The target was a DUF2188 domain-containing protein from Entomoplasmataceae.

Target sequence: MEKNRWSVERDKKGFIHVRLNQKTGNFKTKAEAIDMARKMAKGNRTILRIHTDKSGYDIVDYTSIQTSNEIFDKTLSDVKLARAELTVAKVEKQKRKSELKVAHETEHYIAKRKYDLAKERLKKSKMNLKNALKNNKRALKTINN

Starting binder sequence: NFMSSKEEKIKKIIKKILKKMQDKVIAIIEKLMEIKRKKGSSKTLDKIIFLLLKILFIINDSIDSL

This is the structural model for those sequences.
């Protein structure tokens, strides 16, 4: 019959502690206690201290974990915005092309300039979407780690 | 052909109306995108932009078919 040996405790500062405690420990292994403590420290956005035999401890800082989720949400929002911008740029380019085709000789220069600007807007929108997708992928990796 | 001429006039009127609608929908989408850039993410704002983008595609396809 094996007793639980590891405890997870919260102090007055809100820090989460993993300690060896054979009398009051609820976890059989250090790994099990660390897994629970990690969930608690993430949920409370606080510091996790994993104590050693020699009064030292390892620190895992989760005070910015909600910031990581907020960064992911922002990068996902940027992707959606970039897709909307790309859609508008595609329609605008098509509109300016149609206007150029029917432009009078006296308005041809202005219509051509508007079309060239629409092409450049589309090019920038494609690059912006590519960058937004990269940022979103990077933010996702941060959460998963 | 007299029926063909009347049909062409109706198509021109509809196309003009659709181009005005297209301009208005684009302007609204651009204003909403700017609000999103300034104030940040919102599920409601994202849904509205997405719906307007679908409407813009329909208007654009309708103009091209005329």
């Amino acid at each position: 019959m094996e007793k639980n040996r590891w405890s997870v405790e919260r102090d007055k500062k809100g820090f989460i502690h993993v300690r060896l405690n054979q009398k009051t420990g609820n976890f059989k292994t250090k790994a099990e206690a660390i897994d629970m403590a990690r969930k608690m420290a993430k949920g409370n956005r606080t510091i996790l201290r994993i104590h050693t035999d020699k009064s030292g401890y390892d620190i895992v800082d989760y005070t910015s974990i909600q910031t990581s989720n907020e960064i992911f949400d922002k990068t996902l929002s940027d992707v959606k915005l970039a897709r909307a911008e790309l859609t508008v740029a595609k329609v605008e380019k098509q509109k300016r092309k149609s206007e150029l085709k029917v432009a009078h000789e006296t308005e041809h220069y202005i219509a051509k300039r508007k079309y060239d600007l629409a092409k450049e807007r589309l090019k920038k929108s494609k690059m912006n979407l590519k960058n937004a997708l990269k940022n979103n992928k990077r933010a996702l990796k941060t959460i998963n780690n | 052909n007299f029926m063909s001429s009347k049909e062409e006039k109706i198509k021109k009127i509809i196309k003009k109306i659709l181009k005005k609608m297209q301009d208005k929908v684009i302007a609204i989408i651009e204003k909403l995108m700017e609000i999103k850039r300034k104030k940040g993410s919102s599920k409601t704002l994202d849904k509205i932009i997405f719906l307007l983008l679908k409407i813009l595609f329909i208007i654009n396809d309708s103009i091209d078919s005329l």

All structures and binding outcomes described here were predicted by computation, not measured.

The first trial, Glu30Met in the binder's first helix, was disfavored by the calculation. In the starting design, which served as the parent, Glu30 rested against the target's Val88 and formed a salt bridge with its Arg121. The variant could not be placed reliably on the target. Methionine can cover a valine but cannot pair with an arginine, so the missing charge was a likely cause.

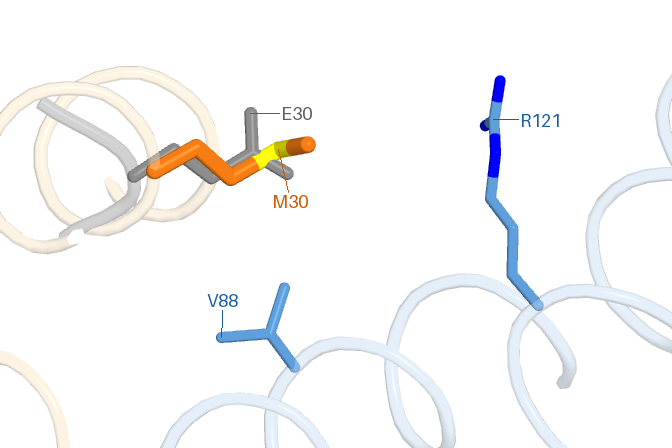
Glu30Met is shown near the target's Val88 and Arg121, with the old side chain in gray, the new one in orange and target residues in blue. These views use one predicted model apiece and draw its polar contacts as dashes; the description keeps to bonds found in a majority of the models.

Gln22Tyr, in the same helix, was predicted to weaken binding greatly. Gln22 had lain against the target's Val91, whereas the tyrosine variant had no dependable binding position. A large, rigid ring may have fitted poorly where a slim, flexible side chain had been.

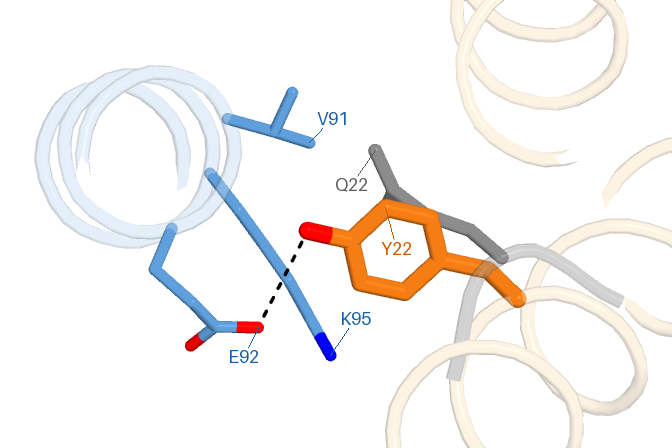
Gln22Tyr is shown with the target's Val91, Glu92 and Lys95.

With Asp23Ala, predicted affinity decreased sharply. The parent's Asp23 formed a salt bridge with the target's Lys95, which alanine's methyl group cannot do. The modelled complex became uncertain, suggesting that this charge pair helped locate the first helix.

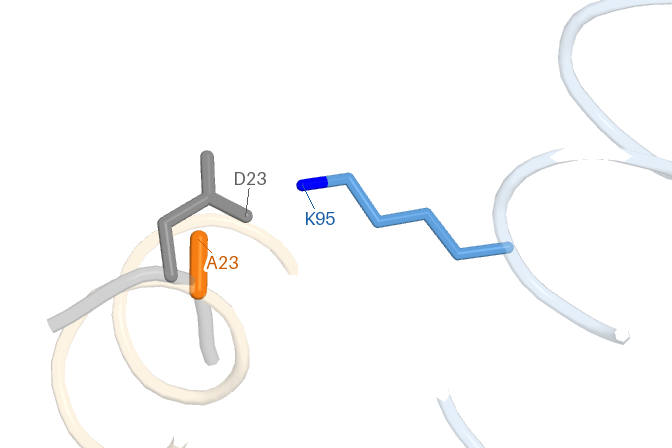
Asp23Ala is shown with the target's Lys95.

Asn60Gln, in the second helix, ranked worse than the parent. Asn60 had packed against the target's Val91, but glutamine only grazed that residue and Gln94. Farther away, the binder's Asp46 lost its salt bridge to the target's Lys80. The edit kept the amide and added a methylene group, so the shorter side chain probably fitted better.

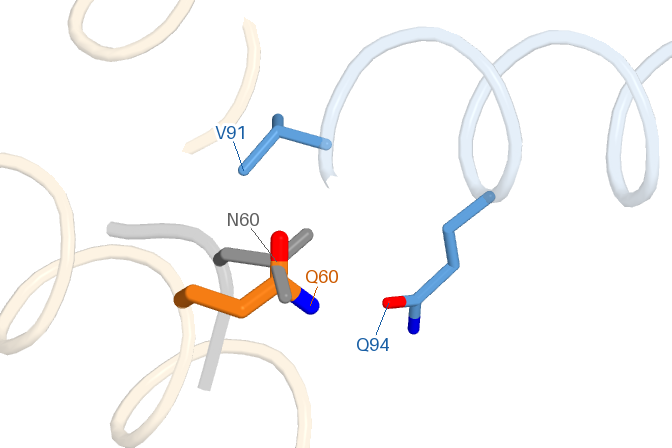
Asn60Gln is shown with the target's Val91 and Gln94.

Asp46Met underperformed in silico by a wide margin. It removed the second-helix carboxylate that paired with the target's Lys80, and no trustworthy binding arrangement emerged. Methionine is both longer and uncharged, and either difference could have mattered.

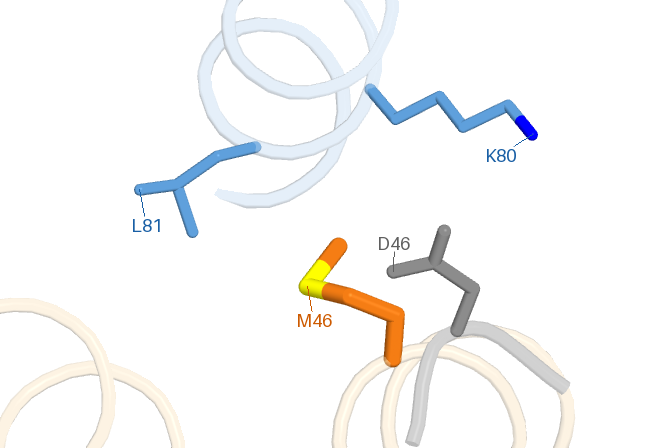
Asp46Met is shown with the target's Lys80 and Leu81.

Asp64Asn, near the end of the second helix, was favored by the calculation. Both the old and new side chains made only marginal contact with the target's Gln94, so the contacts did not explain the gain. The edit, which removed a negative charge with little change in size, was carried forward in the new parent.

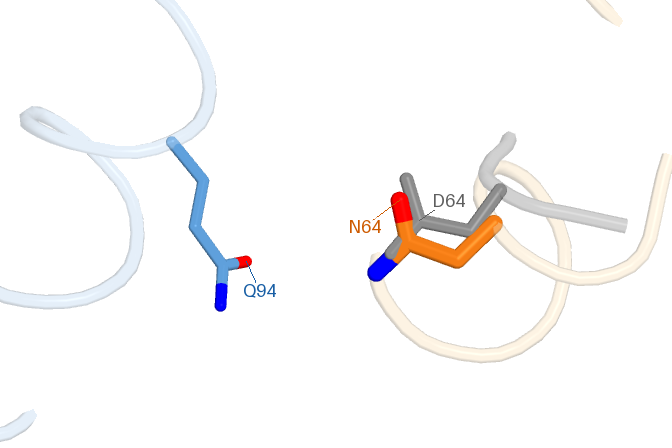
Asp64Asn is shown with the target's Gln94.

Asp46Glu ranked far worse. In the current parent, the binder's Asp46 only brushed the target's Lys80, yet lengthening it left the binding position unresolved. Because glutamate kept the charge and still fared badly, as methionine had, this position appeared to need a short side chain.

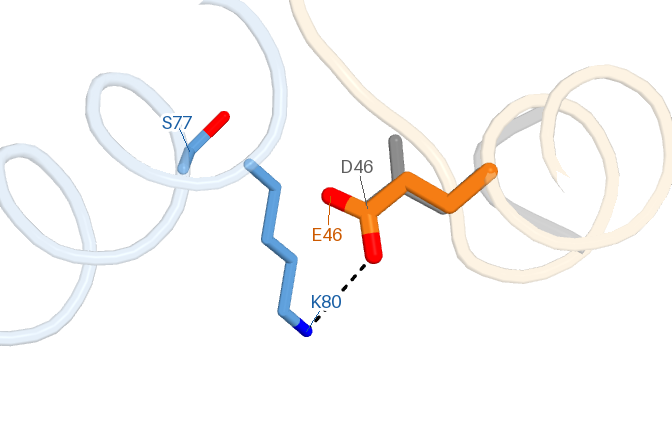
Asp46Glu is shown with the target's Ser77 and Lys80.

Predicted affinity also decreased steeply with Leu56Val. From the second helix, Leu56 had made a hydrophobic contact with the target's Val91, and the variant could not be positioned with confidence. Valine is shorter and less favorable in helices, so it may have fallen short of the target or unsettled the binder.

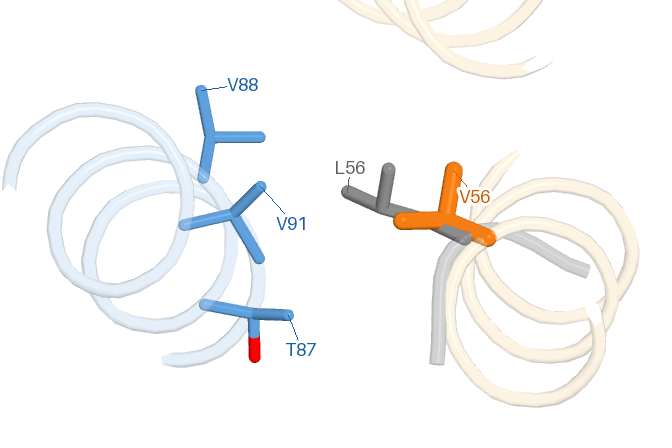
Leu56Val is shown laid onto the parent's pose, with the target's Thr87, Val88 and Val91.

Lys36Asp, in the first helix, was strongly disfavored by the calculation. Lys36 had donated a hydrogen bond to the backbone of the target's Ser77 and lain against Ser77 and Leu81. No reliable complex was obtained with aspartate. A carboxylate may have been unwelcome beside a backbone carbonyl and a leucine, neither of which could offset its charge.

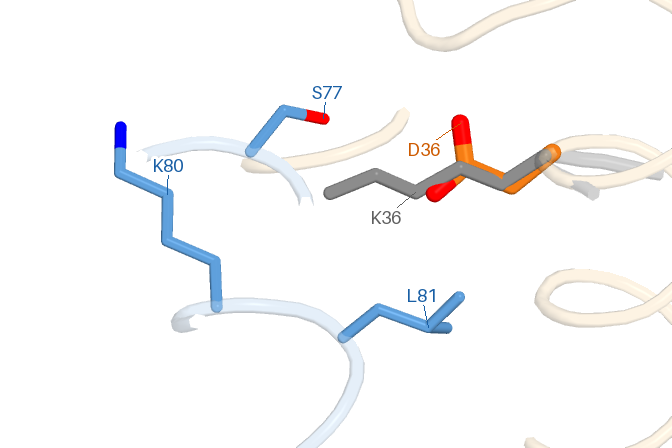
Lys36Asp is shown laid onto the parent's pose, with the target's Ser77, Lys80 and Leu81.

The next trial combined Ile26Lys and Glu30Gln in the first helix and was predicted to weaken binding severely. Ile26 had lightly touched the target's Val88, Val91 and Glu92, while Glu30 paired with its Arg121. The variant's placement was uncertain. Putting a charge near the valines and neutralizing the arginine's partner were both plausible liabilities, but the trial could not separate them.

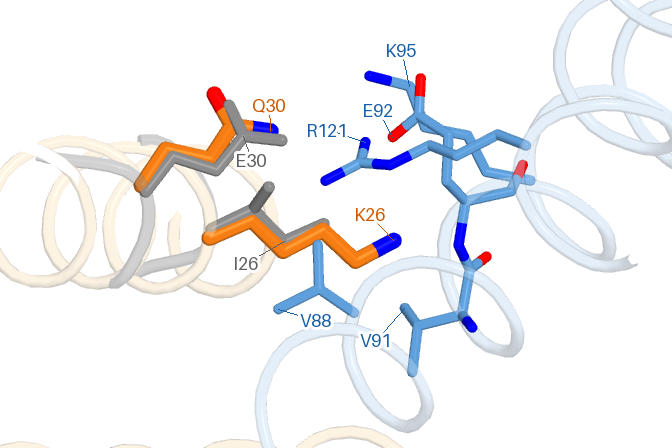
Ile26Lys and Glu30Gln are shown laid onto the parent's pose, with the target's Val88, Val91, Glu92, Lys95 and Arg121.

Met33Ile in the first helix, together with Phe57Glu in the second, underperformed in silico. Like methionine, isoleucine packed against the target's Leu81, Ala84 and Glu85, and glutamate took over phenylalanine's contact with its Thr87. The binder's Asn64 even gained a hydrogen bond to the target's Gln94. These contacts did not account for the decline, and neither edit could be singled out.

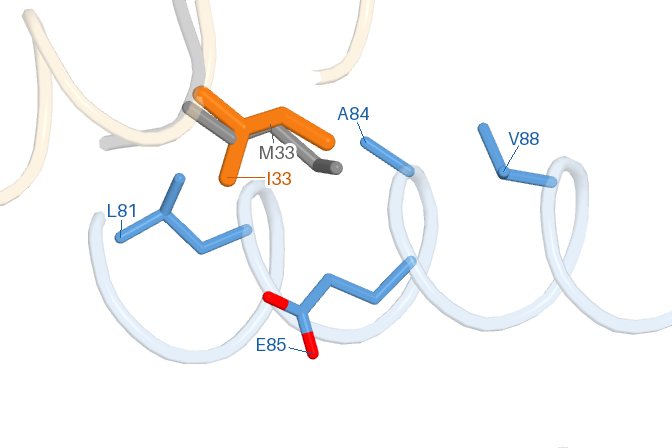
Met33Ile is shown with the target's Leu81, Ala84, Glu85 and Val88.

Predicted affinity increased with Ser41Ala, in the loop between the binder's helices. Serine and alanine alike only skimmed the target's Ser77, although the distant binder residue Asn64 gained a hydrogen bond to the target's Gln94. Removing the hydroxyl may have subtly adjusted the loop, but no local contact explained the result. The edit joined Asp64Asn in the parent.

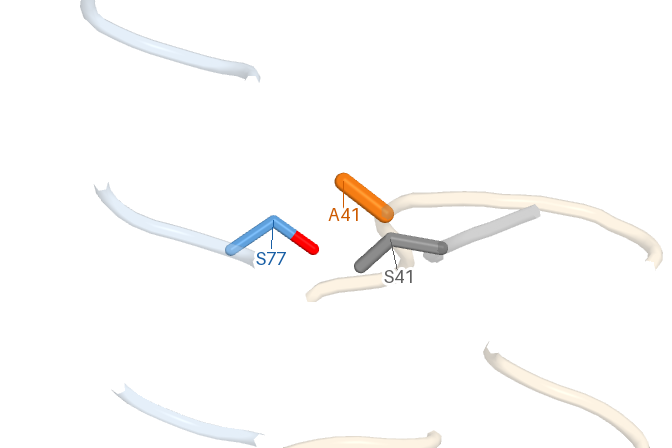
Ser41Ala is shown with the target's Ser77.

Met33Gln with Phe57Gln ranked much worse, and the model could not settle on a bound arrangement. In the parent, Met33 covered the target's Leu81, Ala84 and Glu85, whereas Phe57 made only slight contact with its Thr87. A polar amide on the largely nonpolar surface beneath Met33 was the more obvious suspect, though neither edit was tested alone.

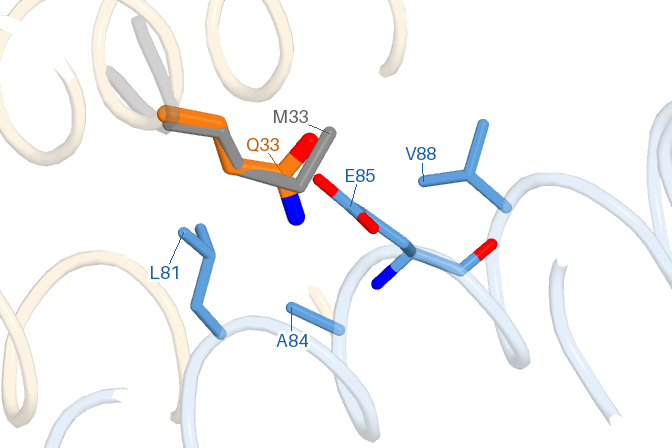
Met33Gln is shown laid onto the parent's pose, with the target's Leu81, Ala84, Glu85 and Val88.

Lys36Asp was tried again on the updated parent and was once more predicted to weaken binding greatly. The parent's lysine still contacted the target's Ser77 and Leu81, and the variant again lacked a credible binding position. The repeat supported the inference that this surface suited a carboxylate poorly.

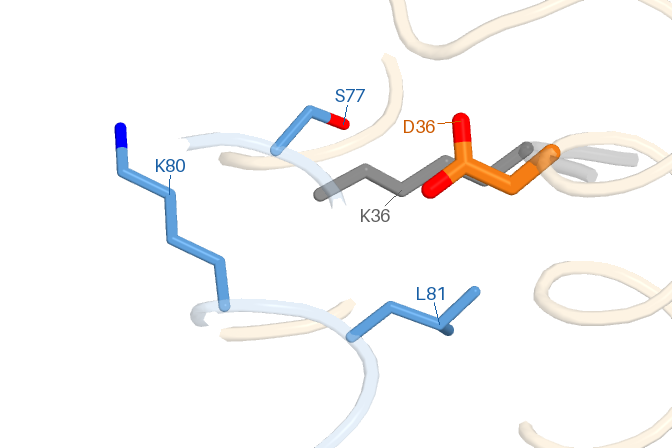
Lys36Asp is shown with the target's Ser77, Lys80 and Leu81.

Leu53Thr and Phe57Glu, a turn apart on the second helix, together outperformed the parent in silico. Threonine preserved leucine's contacts with the target's Ala84 and Thr87, and glutamate packed against Thr87, which phenylalanine had only grazed. The binder's Leu56 also came to rest on the target's Val88. Less bulky side chains may have let the helix sit closer, although neither edit could be credited alone. Both were carried forward. The presence of Phe57Glu here hinted that Met33Ile had caused the earlier pair's decline, but the backgrounds differed.

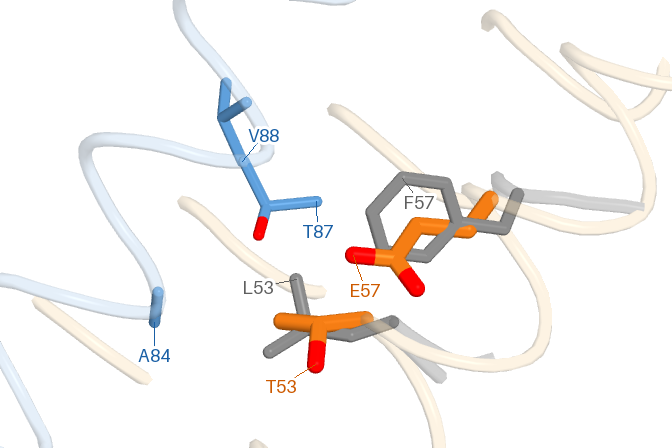
Leu53Thr and Phe57Glu are shown with the target's Ala84, Thr87 and Val88.

Lys36Ala left predicted affinity essentially unchanged. Alanine kept the contact with the target's Leu81 but gave up lysine's packing and hydrogen bonds with its Ser77, which instead formed a hydrogen bond with the binder's Asp46. The binder's Met33 lost contact with the target's Leu81, and its Arg37 lost a salt bridge to the target's Glu85. Lysine thus appeared dispensable, suggesting that aspartate had done harm through what it introduced. The edit was not kept.

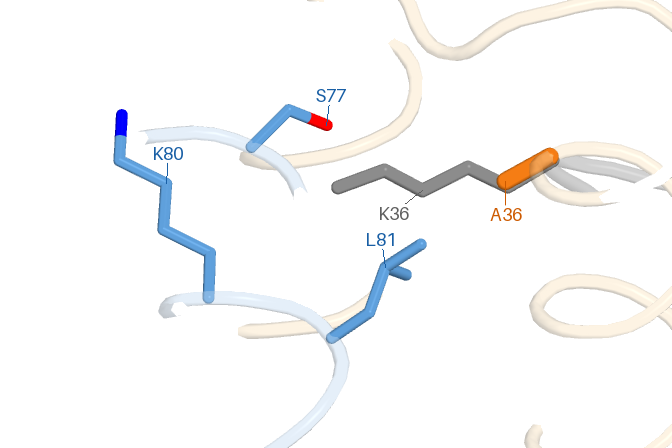
Lys36Ala is shown with the target's Ser77, Lys80 and Leu81.

The best design overall carried Ser41Ala, Leu53Thr, Phe57Glu and Asp64Asn. It ranked far better than the starting design, and its interface was predicted with confidence.

Final binder sequence: NFMSSKEEKIKKIIKKILKKMQDKVIAIIEKLMEIKRKKGASKTLDKIIFLLTKILEIINDSINSL

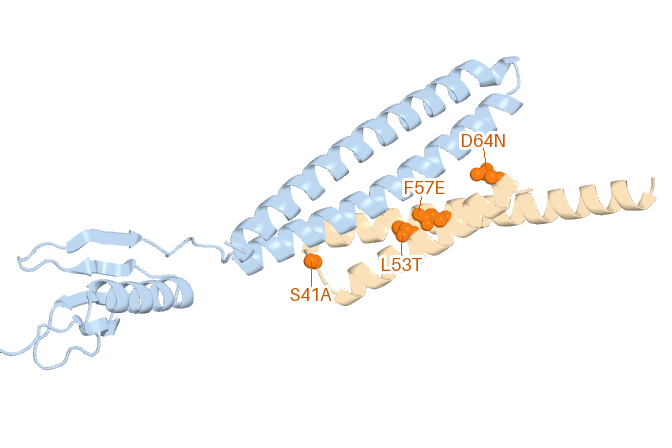
The whole final complex is shown with the target in pale blue, the binder in pale orange and the side chains that differ from the start as orange spheres.

Against this target, the predictions favored two helices covering the largely nonpolar stripe of Leu81, Ala84, Thr87, Val88 and Val91. On the binder, Ile29, Met33 and Leu56 supplied hydrophobic packing, while slim Gln22 and compact Asn60 lay against the target's Val91. Around the stripe, the binder's Asp23, Glu30 and Arg37 paired with the target's Lys95, Arg121 and Glu85, respectively, and the acids at 23 and 30 appeared especially worth keeping. The calculation also favored a short aspartate at binder position 46, alanine at 41, threonine at 53 together with glutamate at 57, and a neutral amide at 64, which joined Asn60 in hydrogen bonding to the target's Gln94.

The binder changes to avoid, according to the predictions, were an aromatic ring at 22, loss of charge at 23 or 30, longer side chains at 46 or 60, valine at 56, and aspartate at 36, where either lysine or alanine served. Replacing Ile26 or Met33 was also disfavored, though only in paired edits that left the cause uncertain.